# Shaping a nanobody against an Aspergillus peptidylprolyl isomerase

The target was a peptidylprolyl isomerase from Aspergillus, and the binder a 113-residue nanobody. All structures and effects described here came from a prediction model and may not reflect real binding.

Target sequence: MGLERKVLSSGNGVDFPTSQDKVTVRYTLGLYDSSKADNNFMGDVIMASYGPPQTIPLEPGSNIRGFLEGVPQMSLGEHAILTFTPDMGLGEQGVYRRDGPLVTMNIPAHTNYVLDIELLAINDKKA

Starting nanobody: QVQLQESGGGLVQAGGSLRLSCAASGNTSGILVMGWYRQAPGKEREFVAAIYILYQTYYADSVKGRFTISRDNAKNTVYLQMNSLKPEDTAVYYCASNDPDYWGQGTQVTVSS

Here is the predicted structure of the unmutated complex.
Amino acid sequence: MGLERKVLSSGNGVDFPTSQDKVTVRYTLGLYDSSKADNNFMGDVIMASYGPPQTIPLEPGSNIRGFLEGVPQMSLGEHAILTFTPDMGLGEQGVYRRDGPLVTMNIPAHTNYVLDIELLAINDKKA
Amino acid sequence: QVQLQESGGGLVQAGGSLRLSCAASGNTSGILVMGWYRQAPGKEREFVAAIYILYQTYYADSVKGRFTISRDNAKNTVYLQMNSLKPEDTAVYYCASNDPDYWGQGTQVTVSS
């Protein structure tokens, strides 16, 4: 249960985002796959920033808990892997494609998430 | 379960702008993606834009550079800023999400030359 952080490259160790901030990040979010140890256990990709970094607010209720609880632990410039349980994602039951028009893949029940994330800015302060 | 409510359509001259909104209500906890499709009379419904919960965006080629999708996750609302509108953008615009059941009711956008 919960959130684990593995630091790939340290940030500045002094500037940490808060829930009042927006952060600019590069990221890949995927499903945990125990067979992918050589890729930080990143299995199938759910979504990624793909090219330009994304600016994302941290206010409570604005996103999945793995993001909102994990990113404030990172300092400016840090690159980390955040691994978290489904209750910190989109819920224990997952997200299954039905006759809706926008879902490109299923997110299975009871599957952990892996978020590869680089913290590039806190508000206007750049790494 | 999820109800989608669109607003912001209307009549505008070519070159003008409109901003569409779509608010989701009901059981919103599993919403991963929201976006827009459109359908002109006598044509197939076509994808316009989508935005994921971590803000990744996708656009149809015909609207890239002119339309911008954004979202306020705390309000479960997405916005479509439509600039440099052309008569061929005339359509009913439908909001959609990954929650399975339905399109919104649609909002008419009419671009006059």

Numbering runs sequentially along each chain, without an antibody scheme, and swaps always refer to the binder.

In the starting design, Leu54 of CDR2 sat among the target's Tyr27, Leu29, Met47, Ile56 and Phe67, with its backbone hydrogen-bonded to Tyr27. Beside it, the binder's Tyr55 lay against target Ile56 and Pro57. CDR1 reached target Leu90, while the framework and CDR3 met the target loop carrying Pro101 and Leu102.

## L32I/P100G

L32I/P100G was predicted to be neutral for binding and was not kept. Binder Ile32 held target Leu90 but lost Met47, and binder Gly100 gave up proline's contact with target Arg98. Those contacts seemed dispensable, or were offset by a new one between binder Asp99 and target Gly100.

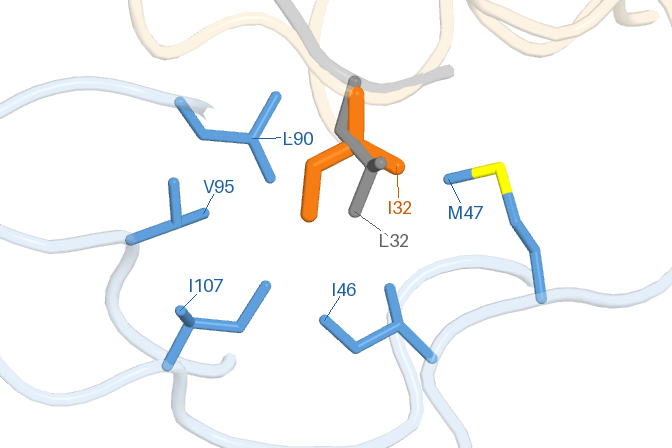
L32I near target Met47 and Leu90, with the old side chain gray, the new one orange and target residues blue. Here and below, any dashes link polar atoms that lie close in one sampled model; a bond that most other predictions lack is treated as absent in the text.

## I53Q/L54Y

As for I53Q/L54Y, the modelled binder ended up binding far worse, and no reliable pose emerged. Both original side chains had touched target Met47. A polar amide and a bulky phenol plausibly suited that greasy surface poorly.

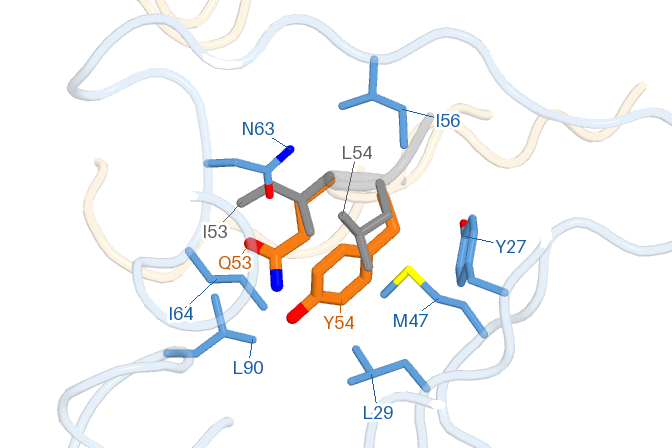
L54Y and I53Q laid onto the earlier design's pose, near target Tyr27, Met47 and Asn63.

## G30S/Y52G/L54T

In silico, G30S/Y52G/L54T lowered affinity sharply and left the placement uncertain. Glycine removed the ring that had rested on target Met47, and threonine offered the pocket less hydrophobic surface than leucine. Either could have been responsible.

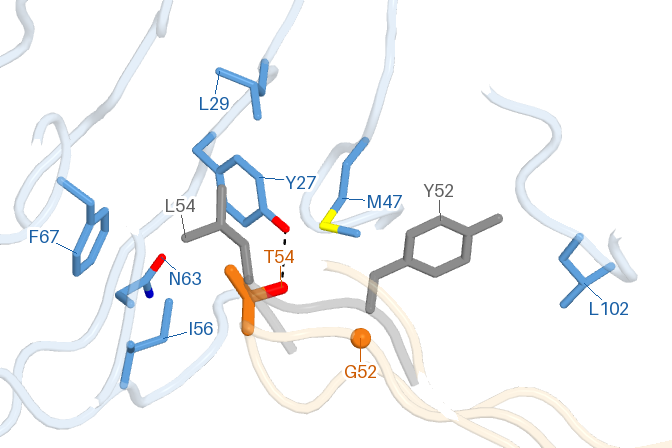
L54T and Y52G near target Tyr27, Met47 and Phe67.

## Y52T/L54P/D101E

Y52T/L54P/D101E seemed to leave predicted affinity much lower, again without a dependable pose. Proline constrains the backbone and lacks an amide hydrogen, which may have disrupted the pocket-binding loop. The binder's salt bridge from position 101 to target Arg98 could not be assessed.

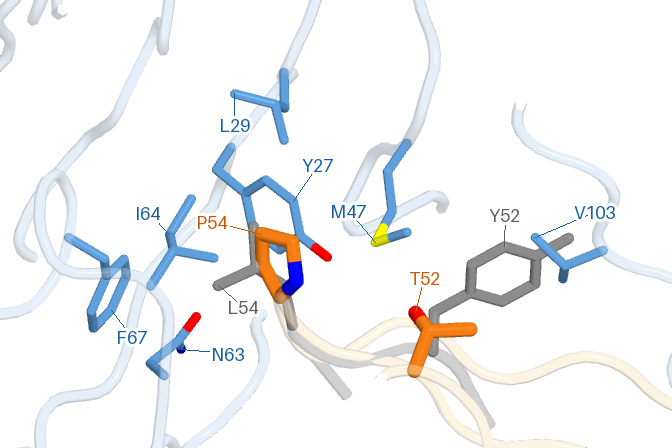
L54P and Y52T near target Tyr27, Leu29 and Met47.

## L54F/Y55V

Against the best design so far, still the starting one, L54F/Y55V was modelled as a much weaker binder. Binder Phe54 kept leucine's hydrophobic partners but lost the backbone bond to target Tyr27, and binder Val55 no longer covered target Ile56 and Pro57. Hydrogen bonds to target Ser62 and Asn63 also vanished, so filling the pocket was apparently not enough.

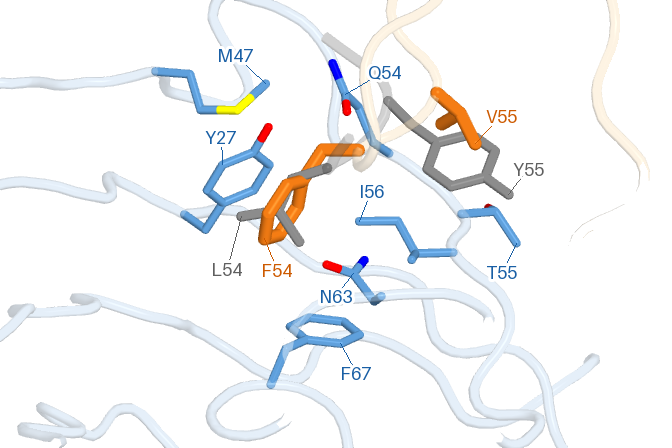
L54F and Y55V near target Tyr27, Ile56 and Phe67.

## L54M/Y55H/S97T

In this model, L54M/Y55H/S97T left the binder far worse at binding. Binder Met54 lost target Ile56 and the bond to Tyr27. Binder His55 traded its packing for a hydrogen bond to the backbone of target Ser62, seemingly a poor exchange, while binder Thr97 stayed peripheral.

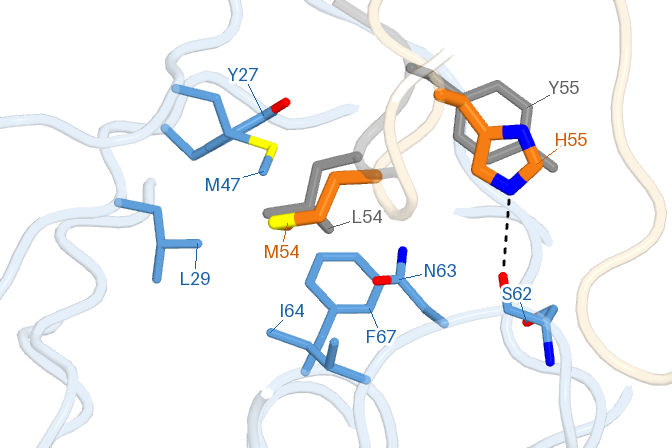
L54M and Y55H near target Tyr27, Ser62 and Phe67.

## G30R/L32I/Q56T/N98D

G30R/L32I/Q56T/N98D was computed to be favorable for binding and became the best design so far. Where glutamine had only packed, binder Thr56 hydrogen-bonded to target Tyr27 and the Ala48 backbone. Binder Asp98 formed a salt bridge and a backbone bond with target Arg97. The binder's Arg30 bonded to target Gly94 and Arg97, and its Ile32 reached target Met105. The new polar network probably helped, though no swap was isolated.

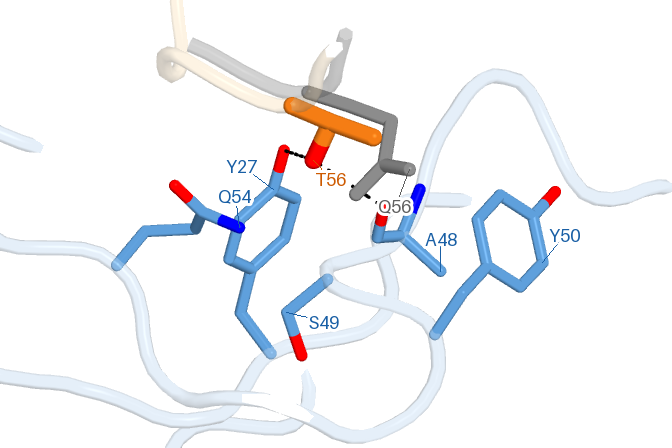
Q56T near target Tyr27, Ala48 and Tyr50.

## A96G/D101S

With A96G/D101S, the modelled binder bound about as well as before, and the swaps were dropped. Binder Gly96 largely withdrew from target Pro101 and Leu102. Binder Asp101 had already lost its salt bridge, so serine had little to disturb.

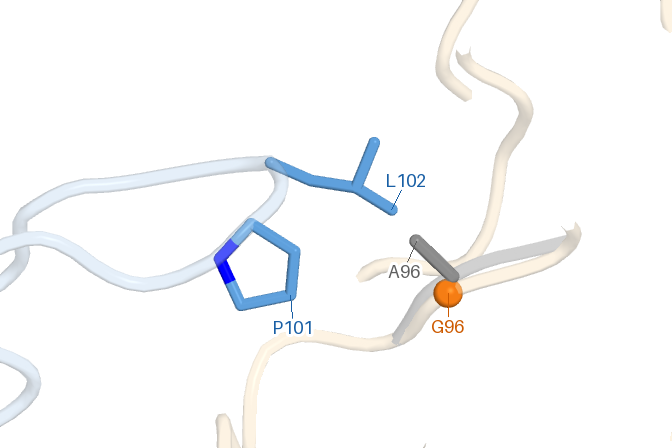
A96G near target Pro101 and Leu102.

## L54I/D98E

In silico, L54I/D98E lowered affinity greatly and gave no trustworthy pose. Isoleucine branches nearer the backbone than leucine, and glutamate reaches farther than aspartate. Despite similar chemistry, they may have fitted poorly at the target's pocket or its Arg97.

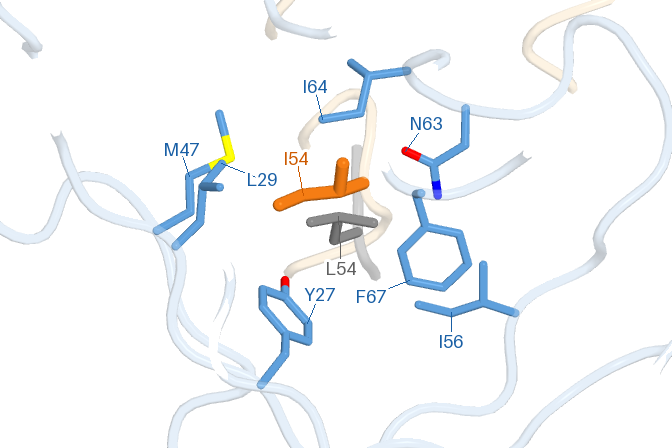
L54I near target Tyr27, Ile56 and Phe67.

## Y52F/Y55W/S97T

Y52F/Y55W/S97T appeared to leave predicted affinity far lower. The new rings kept their partners on the target, and binder Thr97 remained marginal. Binder Leu54 lost its backbone bond to target Tyr27, hinting at a displaced loop, but the contacts explained little else.

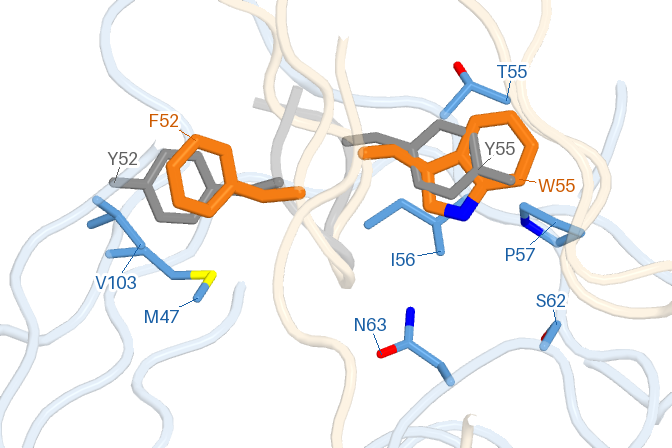
Y55W and Y52F near target Met47, Ile56 and Pro57.

## I53L/Y58R/Y102W

The I53L/Y58R/Y102W mutant was predicted to be the stronger binder and became the best design so far. Binder Leu53 kept the backbone bond to target Asn63 and added packing there. Binder Trp102 spread over target Asp99, Gly100 and Pro101, where tyrosine had only grazed the proline. These gains presumably outweighed losing the contact between binder position 58 and target Tyr50.

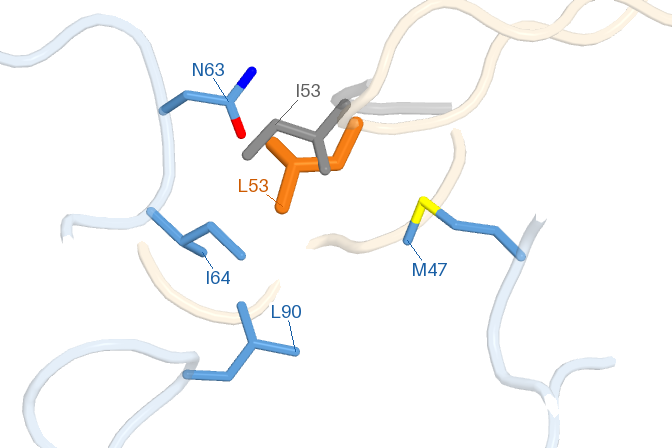
I53L near target Met47 and Asn63.

## D99Y/W102Y

In this model, D99Y/W102Y left the binder better at binding, and both swaps were carried forward. Binder Tyr99 gave up a salt bridge but still lay against target Arg97, as aromatic rings often do with arginine. The restored Tyr102 of the binder now covered the same loop as tryptophan had. Extra contacts with target Val103 and Met105 suggested a snugger fit.

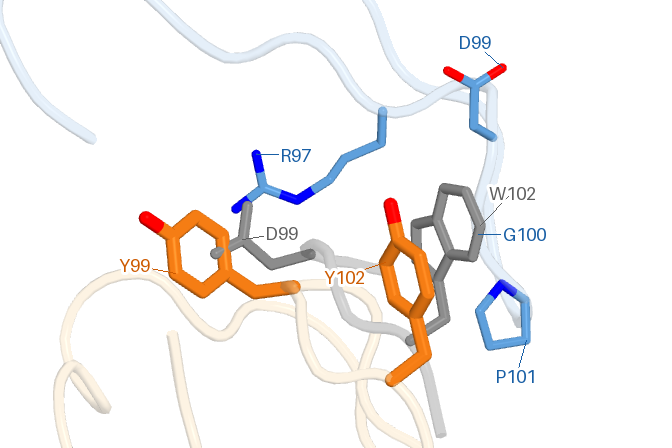
W102Y and D99Y near target Arg97, Asp99, Gly100 and Pro101.

## L53Y/Y102K

L53Y/Y102K was predicted to be strongly unfavorable for binding, and its pose was unresolved. Tyrosine may have crowded target Asn63, while flexible lysine offered no flat face to the target's Pro101 loop.

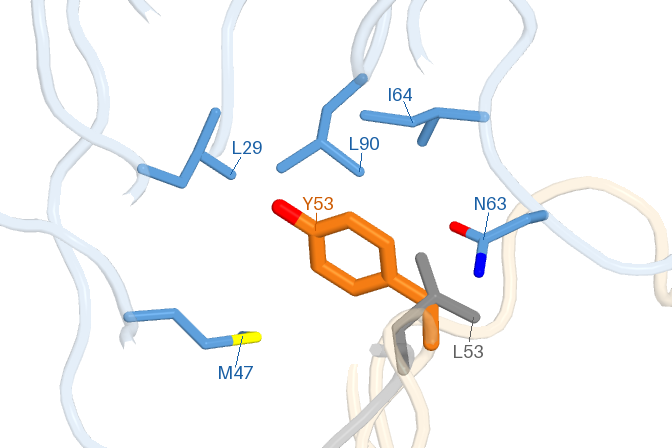
L53Y near target Met47, Asn63 and Leu90.

## I32M/V33I/Y55S

As for I32M/V33I/Y55S, the modelled binder ended up binding much worse. Binder Met32 traded target Val95 and Met105 for other neighbors, and binder Ile33 lost target Val103. Serine left target Ile56 and Pro57 largely uncovered, a likely cost.

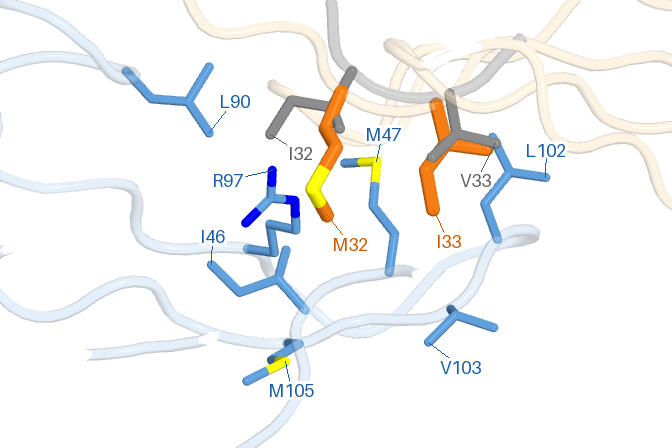
I32M and V33I near target Leu90, Val103 and Met105.

## Y52F/D98N

In silico, Y52F/D98N lowered affinity steeply. Binder Phe52 still touched target Met47, but neutral Asn98 left target Arg97 and bonded to the target backbone at Leu102 and Val103. Binder Arg30 also lost its bond to that arginine, suggesting that the aspartate had organized this region.

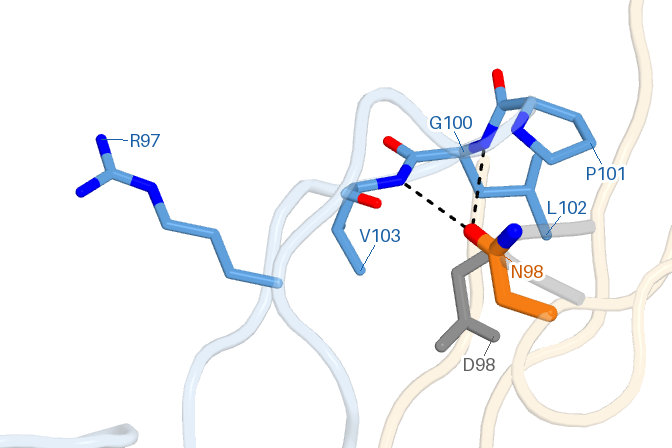
D98N near target Arg97, Leu102 and Val103.

## T56Q/D98N

T56Q/D98N, which restored two starting residues, seemed to leave predicted affinity far lower. Binder Gln56 lost the bonds to target Tyr27 and Ala48, and binder Asn98 again abandoned target Arg97. This supported the value of the pair without separating their shares.

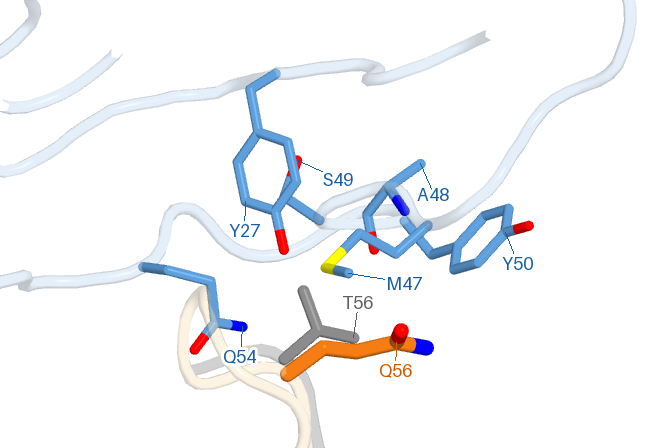
T56Q near target Tyr27, Ala48 and Tyr50.

## L54I/Y102E

Beside the best design so far, L54I/Y102E was computed to be a far weaker binder. Binder Ile54 reproduced leucine's contacts, whereas binder Glu102 left the target loop, perhaps repelled by target Asp99. That pointed toward the glutamate, without clearing the isoleucine.

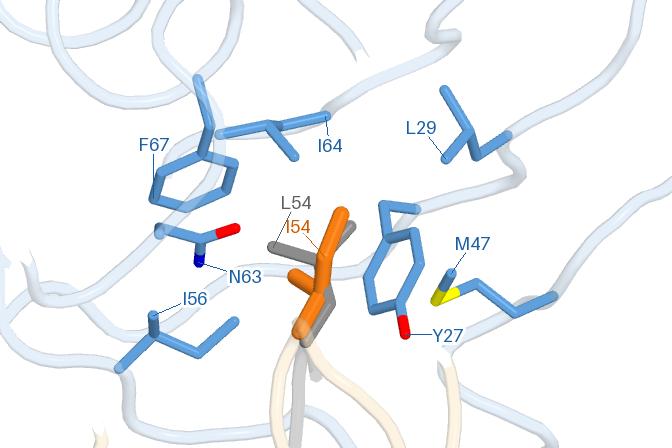
L54I near target Tyr27, Met47, Ile56 and Phe67.

## L54S/T56W

In this model, L54S/T56W left the binder much worse at binding, and the pose shifted. Binder Ser54 made no lasting contact, while binder Trp56 moved in against target Leu29, Met47, Ile64 and Met105. Its bulk apparently could not replace leucine's fit and threonine's hydrogen bonds.

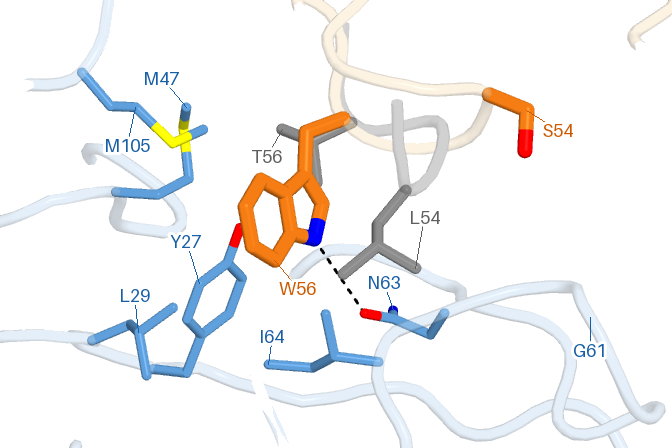
T56W and L54S near target Leu29, Met47 and Met105, with the old binder laid onto the new pose.

## Y52N/Y55F/R58K/Y102Q

Y52N/Y55F/R58K/Y102Q was predicted to be unfavorable for binding and was not kept. Binder Phe55 preserved the ring packing, and binder Asn52 gained a bond to target Tyr27. The likelier costs were binder Lys58 dropping the bond arginine had by then formed to target Leu102, and binder Gln102 leaving the target's Pro101 loop.

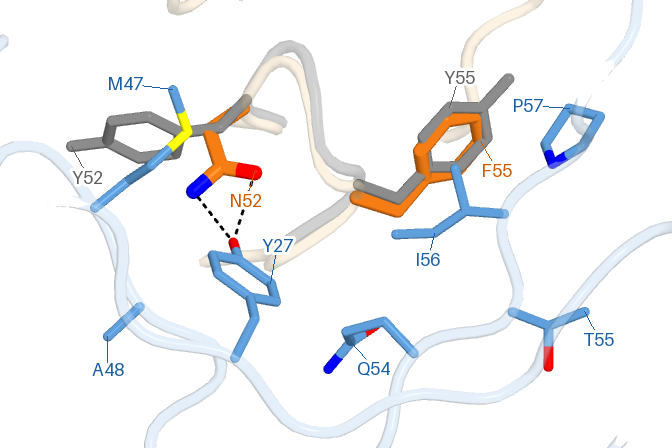
Y55F and Y52N near target Tyr27, Met47, Ile56 and Pro57.

## The combined design: G30R/L32I/I53L/Q56T/Y58R/N98D/D99Y

The best design overall was the one reached with D99Y/W102Y. It was predicted to bind far better than the start, with a confidently modelled interface.

Final nanobody: QVQLQESGGGLVQAGGSLRLSCAASGNTSRIIVMGWYRQAPGKEREFVAAIYLLYTTRYADSVKGRFTISRDNAKNTVYLQMNSLKPEDTAVYYCASDYPDYWGQGTQVTVSS

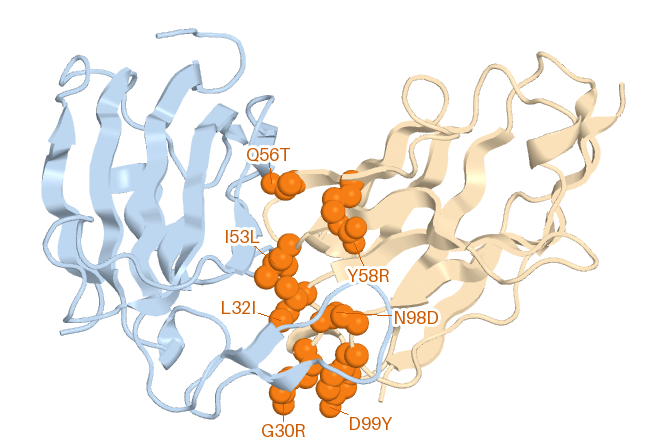
The whole final complex, with the target pale blue, the binder pale orange and side chains that differ from the start as orange spheres.

## What this target wanted

Because swaps always came in groups, preferences at single positions remained inferences. The predictions favored leucine at binder position 54, seated among target Tyr27, Met47, Ile56 and Phe67 with its backbone bond intact. Around it in the binder, they favored Tyr52 on target Met47, Leu53 beside target Asn63, Tyr55 over target Ile56 and Pro57, and a small hydroxyl-bearing Thr56 bonded to target Tyr27 and Ala48.

At target Arg97, they favored a short acid at binder position 98, accompanied by the binder's Tyr99 and Arg30. The target's Pro101 loop suited an aromatic ring at binder position 102, with binder Arg58 bonding to the Leu102 backbone. The binder's Ile32 and Val33 supplied compact hydrophobic contacts nearby.

The predictions disfavored every mutant that replaced binder Tyr52, Leu54, Tyr55 or Asp98, even conservatively, and every one that put lysine, glutamate or glutamine at binder position 102. Binder positions 96, 100 and 101 appeared more tolerant.